# Antibody Fv variants against a phage tail assembly protein

The target, a phage tail assembly protein from Negativicutes, or possibly one domain of it: MKEKENELVNAEIVDQENILHLTTPLPNGQTEIYFDFAKLNGYALLACMSQAKKKDKLMTVPALSMEYQAMVAAAAAKMKYDDILNLSGPDFMAACLKAQNFLLPKEP

The starting antibody Fv: VH: QVQLVQSGAEVKKPGASVKVSCKAFGYTFTYSLIHWVRQAPGQGLEWVGWILFSEGITRYAQKFQGRVTMTRDTSISTAYMELSRLRSDDTAVYYCARAGLRGYPRFPSWGQGTMVTVSS VL: DIQMTQSPSSVSASVGDRVTIACQASQYIYFLLNWYQQRPGKAPQLLIYAAITLASGVPSRFSGSGSGTDFTLTINSLQPEDFATYYCQQLTSSGSTFGGGTKLEIK

Here is the predicted structure of the unmutated complex.
């Protein structure tokens, strides 16, 4: 196994996890959203969970809740929750899946 | 190749319970939701609930709350569904289906089904 | 909770025909809609997920479209093996509901 190949693959995986290439640009013309999931601390995640429980009262596995995913995505992008909701359908779903991937444990 | 194999057909009387098993071959269930879906003869598909295999957390359709229990045994990659206080309208084929935890939710793998007949 | 209304309940068609099956959700479900094929006596098989994405091994004559509440499964150039019952499914971590099914029969 080549160490340099592993480094390039790891960089590509991080890029896919953190950047959403929009199918519909934002009103300001922006074509990408960067999600800085690594900078979310426990306070941020618990705040997201508290708000998500108001909308998804039957939430049992937070990482699988679309409401929680959307709030975590908004926090990571430093955007308002409503701004995530106003994305196109495909872009909104992609943002939620980026958050889901961050929230789930890494599979071996 | 992934394969879900279910326990055999059951004949039960009203008021009894039935426990159906679903075993994975070629994979473990560790990173899976195991769903249960039933189909009465000549009827459509009806979702019963899911179990998160790694943690044992469950979610049931409201119709089955209080009558269904889903469990699993991680050492043998097997999920179980038990339905109690059986009625004649519980007669159906019961399927297990596997969903991964990531990406868009869907059921790419299904068991062969277990016929449960409830008759007096 | 979310009801899935599927139409028609049955359709008769010939090999080579184009068939369209509709599915309508009672609430907005984004793209969280799947399609399954079920042959008699067999378990359902996944055809399409996320409204438009073909599952592995599914022929390109199958296609999905729609979003939100209105979804369509299209089968182009029907083959003998396509005569089966088709179900749409709404699926989230909160649960799932299926459409009532569309039986596709040979004319």
């Amino acid at each position: 196994m080549k160490e340099k190949e592993n480094e390039l693959v790891n960089a590509e995986i991080v890029d896919q996890e953190n950047i959403l290439h929009l199918t519909t640009p934002l009103p300001n013309g922006q074509t990408e959203i960067y999600f800085d999931f690594a900078k979310l601390n426990g306070y941020a995640l618990l705040a997201c969970m508290s708000q998500a429980k108001k909308k998804d009262k039957l939430m049992t596995v937070p990482a699988l809740s679309m409401e929680y995913q959307a709030m975590v995505a908004a926090a990571a992008a430093k955007m308002k929750y409503d701004d995530i909701l106003n994305l196109s359908g495909p872009d909104f779903m992609a943002a939620c899946l980026k958050a889901q991937n961050f929230l789930l444990p890494k599979e071996p | 190749q992934v394969q879900l194999v279910q326990s055999g057909a059951e004949v039960k009387k009203p008021g009894a319970s039935v426990k159906v098993s679903c075993k994975a071959f070629g994979y473990t269930f560790t990173y899976s939701l195991i769903h249960w879906v039933r189909q009465a003869p000549g009827q459509g598909l009806e979702w019963v609930g899911w179990i998160l295999f790694s943690e044992g957390i469950t979610r049931y359709a409201q119709k089955f709350q209080g009558r269904v229990t889903m469990t699993r045994d991680t050492s043998i990659s097997t999920a179980y569904m038990e339905l109690s206080r059986l009625r004649s309208d519980d007669t159906a084929v019961y399927y297990c289906a596997r969903a991964g935890l990531r990406g868009y939710p869907r059921f790419p793998s299904w068991g062969q089904g277990t016929m449960v007949t409830v008759s007096s | 909770d979310i009801q899935m209304t599927q139409s028609p309940s049955s359709v008769s068609a010939s090999v080579g025909d184009r068939v369209t099956i509709a599915c309508q959700a009672s609430q907005y479900i984004y793209f969280l809609l799947n399609w399954y094929q079920q042959r008699p006596g067999k378990a359902p098989q996944l055809l399409i997920y996320a409204a438009i994405t073909l599952a592995s091994g599914v022929p390109s004559r199958f296609s999905g479209s729609g979003s939100g509440t209105d979804f369509t499964l299209t089968i182009n150039s029907l083959q003998p093996e396509d005569f089966a019952t088709y179900y749409c499914q709404q699926l989230t971590s909160s649960g799932s509901t299926f459409g009532g099914g569309t039986k596709l029969e040979i004319k």

Every structure and binding outcome described here comes from computation, with none measured by experiment. Binder residues carry the prefix H: for the heavy chain or L: for the light chain, and target residues have no prefix. Numbering is sequential along each chain and follows no antibody scheme.

The site combines helices and loops. A largely nonpolar helical patch, including M66, F92, M93 and L97, meets CDR-L1 and H:Y104. The loop bearing L58 and V61, together with nearby L64, lies against CDR-H2, H:L33 and CDR-L3. The stretch from Q100 to the terminal P108 meets CDR-H3 and H:Y31. Each design is compared with its parent sequence, the best one up to that point.

## H:Y31W/H:R102Y

The H:Y31W/H:R102Y variant shows far poorer predicted binding and is set aside. In the parent sequence, H:Y31 rests against E107 and P108. H:R102 hydrogen-bonds to N101 and the P105 backbone, touches L104 and forms a salt bridge with E107. Tyrosine cannot reproduce that charged network, and tryptophan adds bulk. The variant has no reliable modelled pose, and either swap could be responsible.

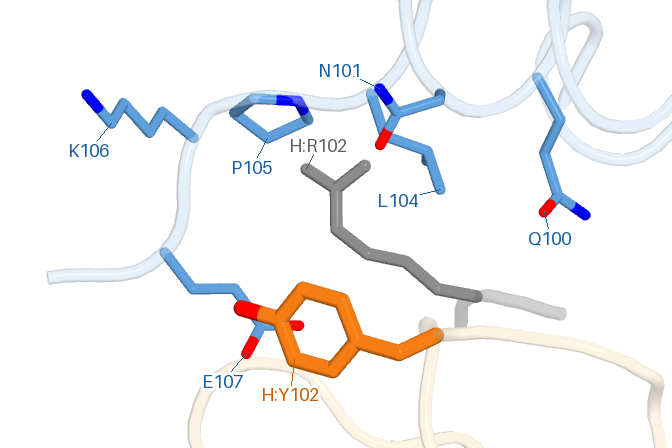
H:R102Y overlaid on the parent pose near N101, L104, P105 and E107, with the old side chain gray, the new one orange and target residues blue. In every panel, a dashed line is a polar contact in that particular model; only those that persist from model to model count as bonds in the text.

## L:Y30N

L:Y30N registers as probably neutral for predicted affinity and is not kept. The CDR-L1 tyrosine spans M66, F92 and M93, whereas the smaller asparagine reaches only M93. The contacts do not explain why the lost packing costs so little.

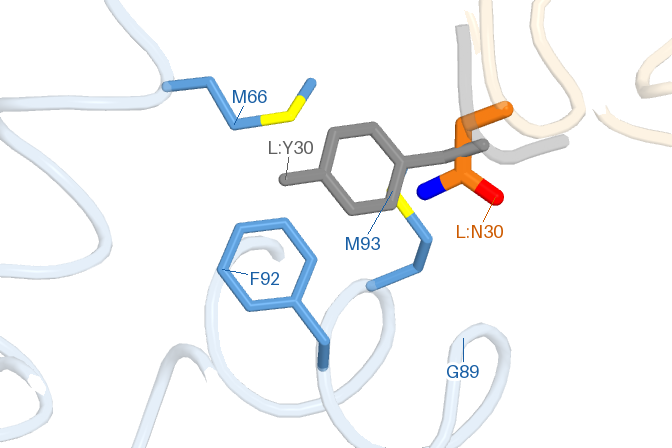
L:Y30N beside target M66, F92 and M93.

## H:R59F/L:L32F

By the model's reckoning, H:R59F/L:L32F is a far weaker binder than the parent sequence, which stands. H:R59 lies against L58 and donates a hydrogen bond to its backbone, something a phenylalanine side chain cannot do. L:L32 fits against M66 and M93, where a rigid ring may be too large. Both explanations are tentative, since the variant cannot be placed with confidence.

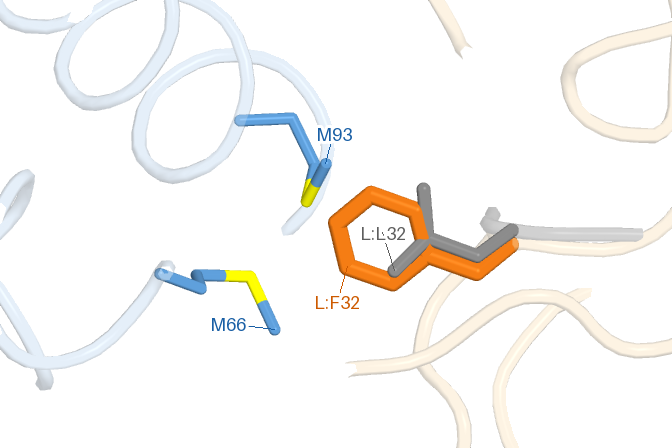
L:L32F overlaid on the parent pose beside target M66 and M93.

## L:S93E

L:S93E in the binder is predicted to strengthen binding, and this design becomes the parent sequence. The CDR-L3 serine touches L64 and bonds to its backbone. Glutamate keeps the packing and reaches farther, hydrogen-bonding to the T60 side chain and the backbone of T60 and V61. Elsewhere, H:R98 gains a salt bridge with E107, H:Y31 meets P105, and H:R102 settles against N101. These gains apparently outweigh the cost of placing a negative charge near D56.

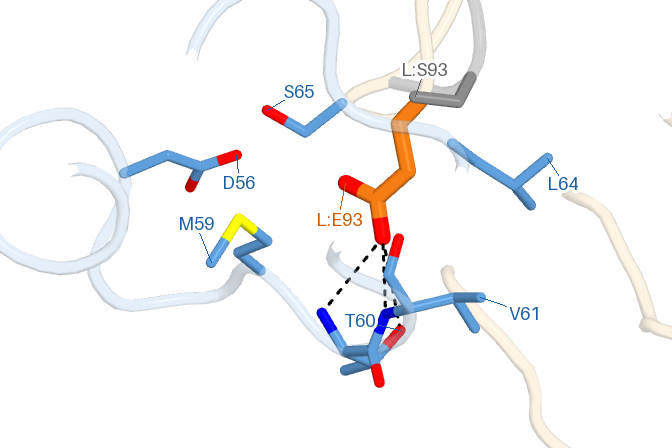
L:S93E among target D56, T60, V61 and L64.

## H:L101K/H:Y104L

The H:L101K/H:Y104L variant shows much poorer computed binding and is dropped. In the parent's CDR-H3, H:L101 only grazes L64, Q100 and L104, while H:Y104 covers M93 and L97. No dependable pose emerges for the variant. Lysine may bring charge into partly nonpolar surroundings, or leucine may cover the helix less well than a ring does.

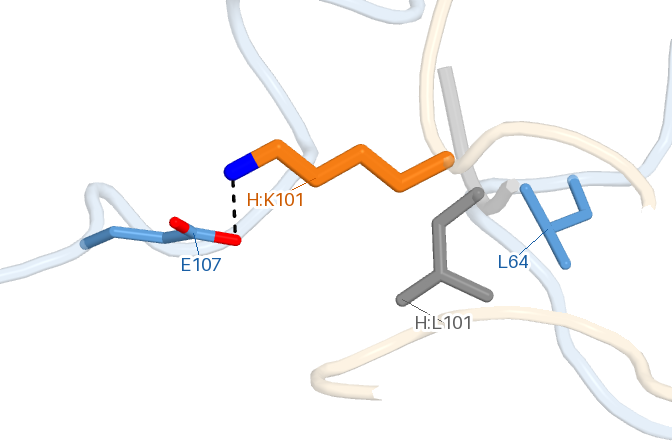
H:L101K with target L64 and E107.

## H:F29L/L:Y30F

H:F29L/L:Y30F registers a predicted affinity gain, and both swaps pass into the parent sequence. Heavy position 29 has no steady target contact with either side chain. L:Y30 touches F92 and M93 in the outgoing parent, and phenylalanine adds M66, although L:F31 loses contact with G89. Removing the hydroxyl plausibly suits this nonpolar patch, but an indirect contribution from H:F29L cannot be excluded.

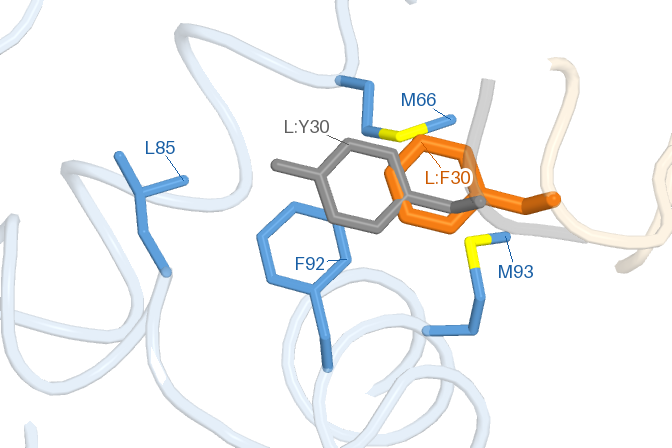
L:Y30F beside target M66, F92 and M93.

## H:I34V/L:S94Y

As modelled, H:I34V/L:S94Y is about as good a binder as the parent sequence, so it is not adopted. Heavy position 34 makes no lasting contact before or after. At light position 94, tyrosine reaches a surface that serine does not, lying against D56 and L58 and hydrogen-bonding to D56. Meanwhile, L:E93 loses its backbone bonds to T60 and V61, which may cancel the benefit.

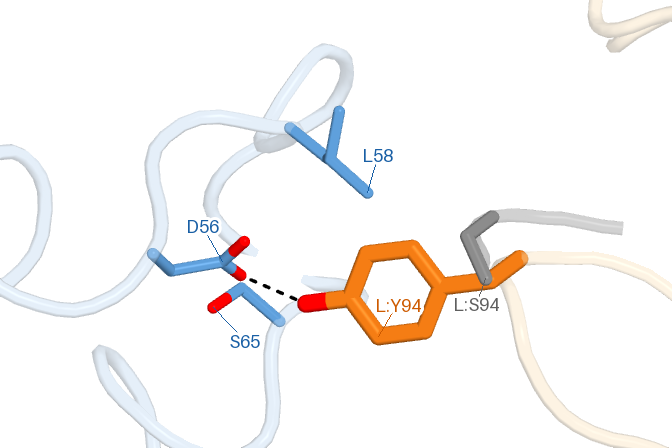
L:S94Y near target D56, L58 and S65.

## H:G103W/L:E93W

H:G103W/L:E93W is expected to weaken binding greatly, and the parent sequence stays. H:G103 bonds to Q100 through its backbone, a close approach that may leave no room for tryptophan. Replacing L:E93 removes the carboxylate that accepts backbone hydrogen bonds from T60 and V61. The variant's pose is uncertain, and the two effects cannot be separated.

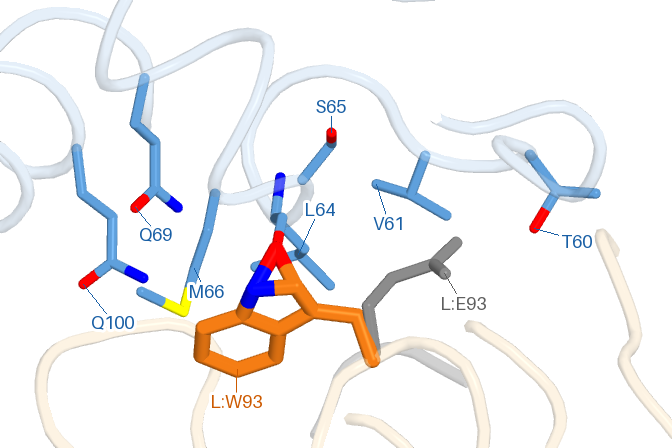
L:E93W among target T60, V61, L64 and M66.

## H:G100R

The H:G100R variant shows essentially unchanged predicted binding and does not replace the parent sequence. This CDR-H3 glycine has no steady target contact, whereas arginine forms a salt bridge with E107. The cost of desolvating and ordering a long charged side chain may offset the attraction.

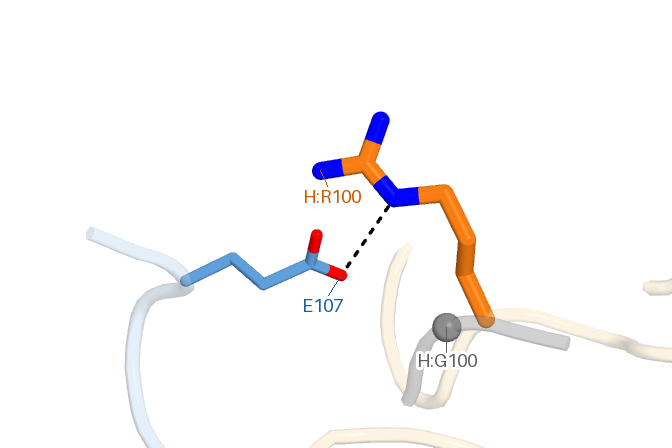
H:G100R beside target E107.

## L:S94Y

L:S94Y alone registers as making little difference to computed affinity, leaving the parent sequence in place. Tyrosine again bonds to D56 and lies against D56 and L58. L:E93 again gives up its backbone bonds to T60 and V61, and L:F30 loses M66. The swap appears to trade one hold on the loop for another.

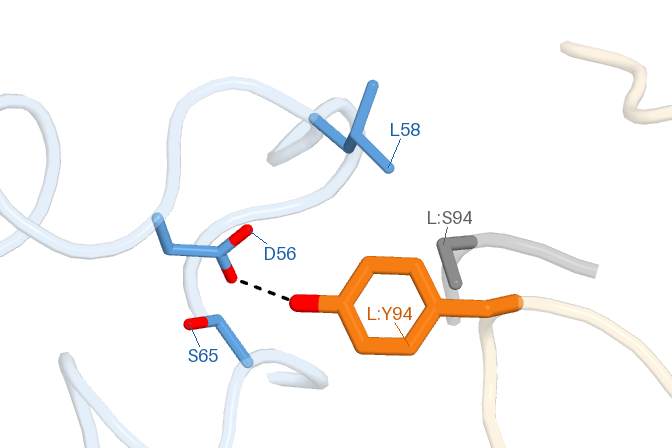
L:S94Y with target D56, L58 and S65.

## H:R102L/L:F30Y

The model rates H:R102L/L:F30Y a far weaker binder than the parent sequence, and it is discarded. H:R102 hydrogen-bonds to N101 and lies along N101, L104 and K106, while L:F30 contacts M66, F92 and M93. The variant yields no trustworthy pose. Earlier designs accommodate tyrosine at light position 30, so losing arginine's reach and polar tip is the likelier cause, though that swap is not isolated.

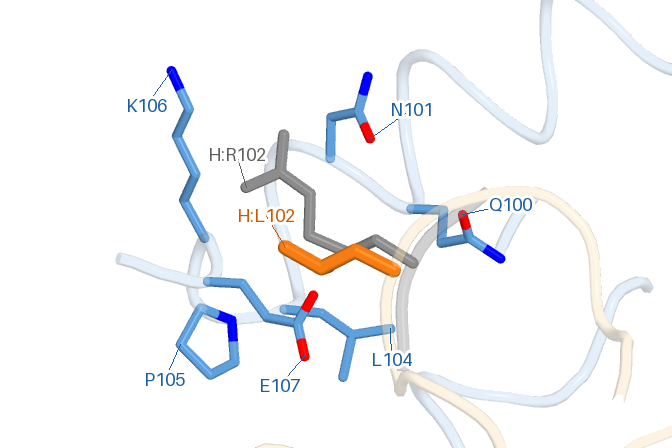
H:R102L overlaid on the parent pose near target N101, L104 and K106.

## H:Y27K/H:L101H

H:Y27K/H:L101H sharply weakens modelled binding and is not carried forward. In the parent sequence, H:Y27 of CDR-H1 hydrogen-bonds to E107, and H:L101 brushes L64, Q100 and L104. Lysine might in principle pair with E107, but no reliable pose supports this. Both designs that put a more polar residue at heavy position 101 fare badly, hinting that leucine matters more than its light contacts suggest. Each, however, includes a second swap.

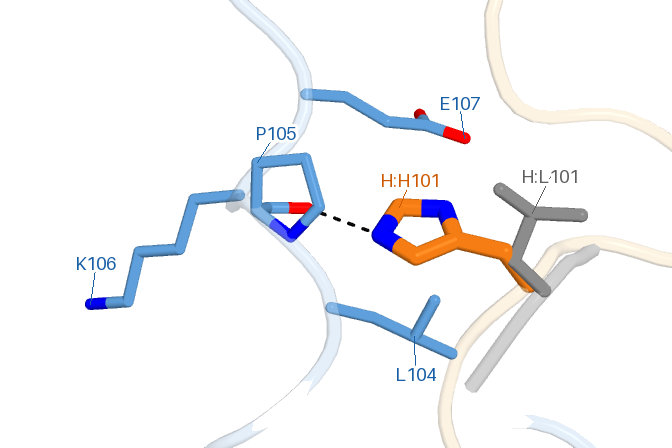
H:L101H near target L104, P105, K106 and E107.

## H:G100R/L:S94Y

The H:G100R/L:S94Y variant shows better predicted binding and becomes the parent sequence. Where glycine and serine offer no steady contact, H:R100 pairs with E107 and L:Y94 engages D56 and L58. L:F30 gains G89, while H:W50 loses V61 and L:E93 loses its backbone bonds to T60 and V61. Each swap is about neutral alone. Small benefits on separate target loops may add up, but the contacts do not establish why the pair does better.

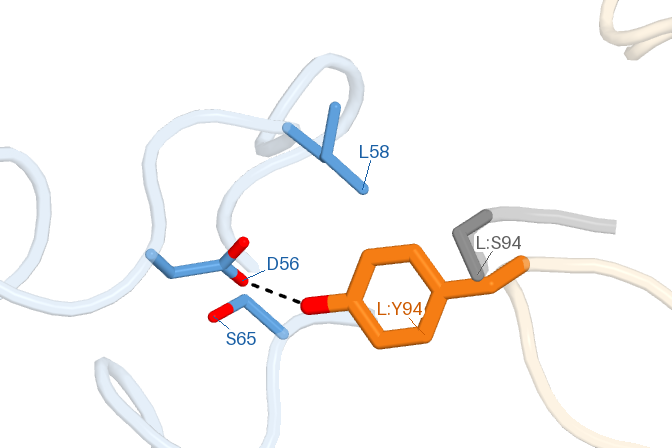
L:S94Y beside target D56, L58 and S65.

## L:F30R/L:E93S

L:F30R/L:E93S registers a large predicted affinity loss, and neither swap is kept. L:F30 covers G89, F92 and M93, whereas arginine retains only F92. Serine at light position 93 keeps the L64 contact and removes the like charge near D56. H:R102 also gains backbone bonds to N101, L104 and P105, yet these changes do not compensate. A charge on the nonpolar patch is a plausible cause, although losing the glutamate may contribute.

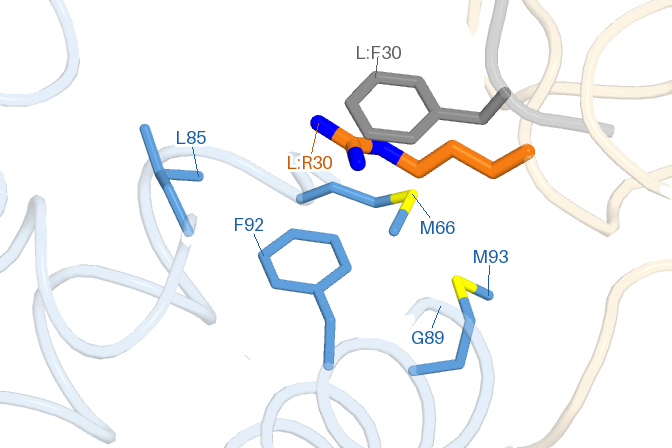
L:F30R among target M66, G89, F92 and M93.

## H:I34V

By the model's reckoning, H:I34V binds about as well as the parent sequence, which is retained. Neither isoleucine nor valine at this CDR-H1 position contacts the target consistently, so trimming a carbon probably leaves the interface undisturbed.

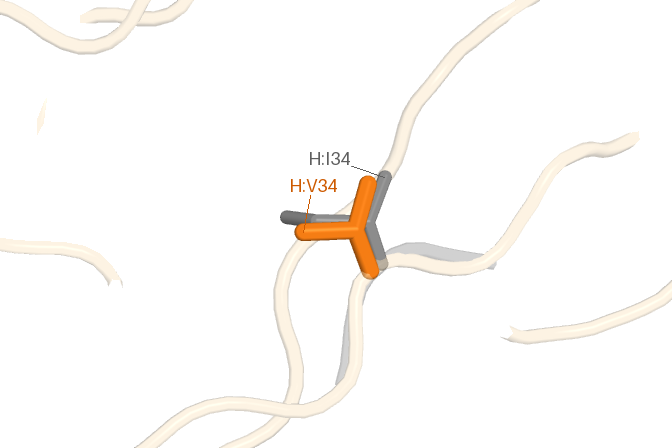
H:I34V, with no target residue close enough to be drawn.

## The resulting sequence

The best design overall carries H:F29L/H:G100R/L:Y30F/L:S93E/L:S94Y: VH: QVQLVQSGAEVKKPGASVKVSCKAFGYTLTYSLIHWVRQAPGQGLEWVGWILFSEGITRYAQKFQGRVTMTRDTSISTAYMELSRLRSDDTAVYYCARARLRGYPRFPSWGQGTMVTVSS VL: DIQMTQSPSSVSASVGDRVTIACQASQYIFFLLNWYQQRPGKAPQLLIYAAITLASGVPSRFSGSGSGTDFTLTINSLQPEDFATYYCQQLTEYGSTFGGGTKLEIK

Its predicted binding is far better than that of the starting Fv, and its interface is modelled with moderate confidence.

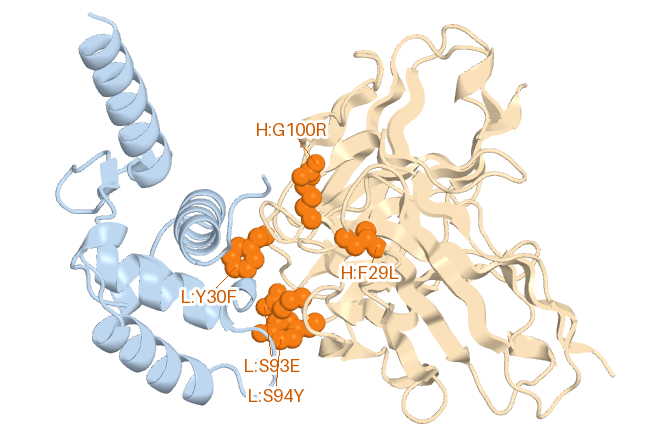
The whole final complex, with the target pale blue, the binder pale orange and side chains that differ from the start as orange spheres.

## What the target asks of a binder

On the helical patch, the predictions favor nonpolar coverage: L:F30, L:F31 and L:L32 around G89, P90, F92 and M93, and H:Y104 on L97. Neutral asparagine is tolerated at light position 30 in the starting background, but the design with arginine there fares badly.

Along the target's tail, they favor arginines. H:R98 and H:R100 pair with E107, and H:R102 bonds to N101 while lying along L104 and K106. H:Y31 and H:L101 add packing, and the small H:G103 offers its backbone to Q100.

From D56 to L64, they favor mixed chemistry. Aliphatic H:L33, H:L52 and H:I57 cover L64 and V61, while H:R59 hydrogen-bonds to the L58 backbone and T60. L:E93 rests on L64, and L:Y94 supplies a ring and a hydroxyl at D56, with a benefit that appears only alongside H:R100.

The predictions disfavor designs that replace H:R102 or H:R59, make H:L101 polar, shrink H:Y104, or put bulky rings at H:G103, L:L32 or L:E93. All of these cautions come from paired swaps, so they mark risky changes without proving any single one harmful.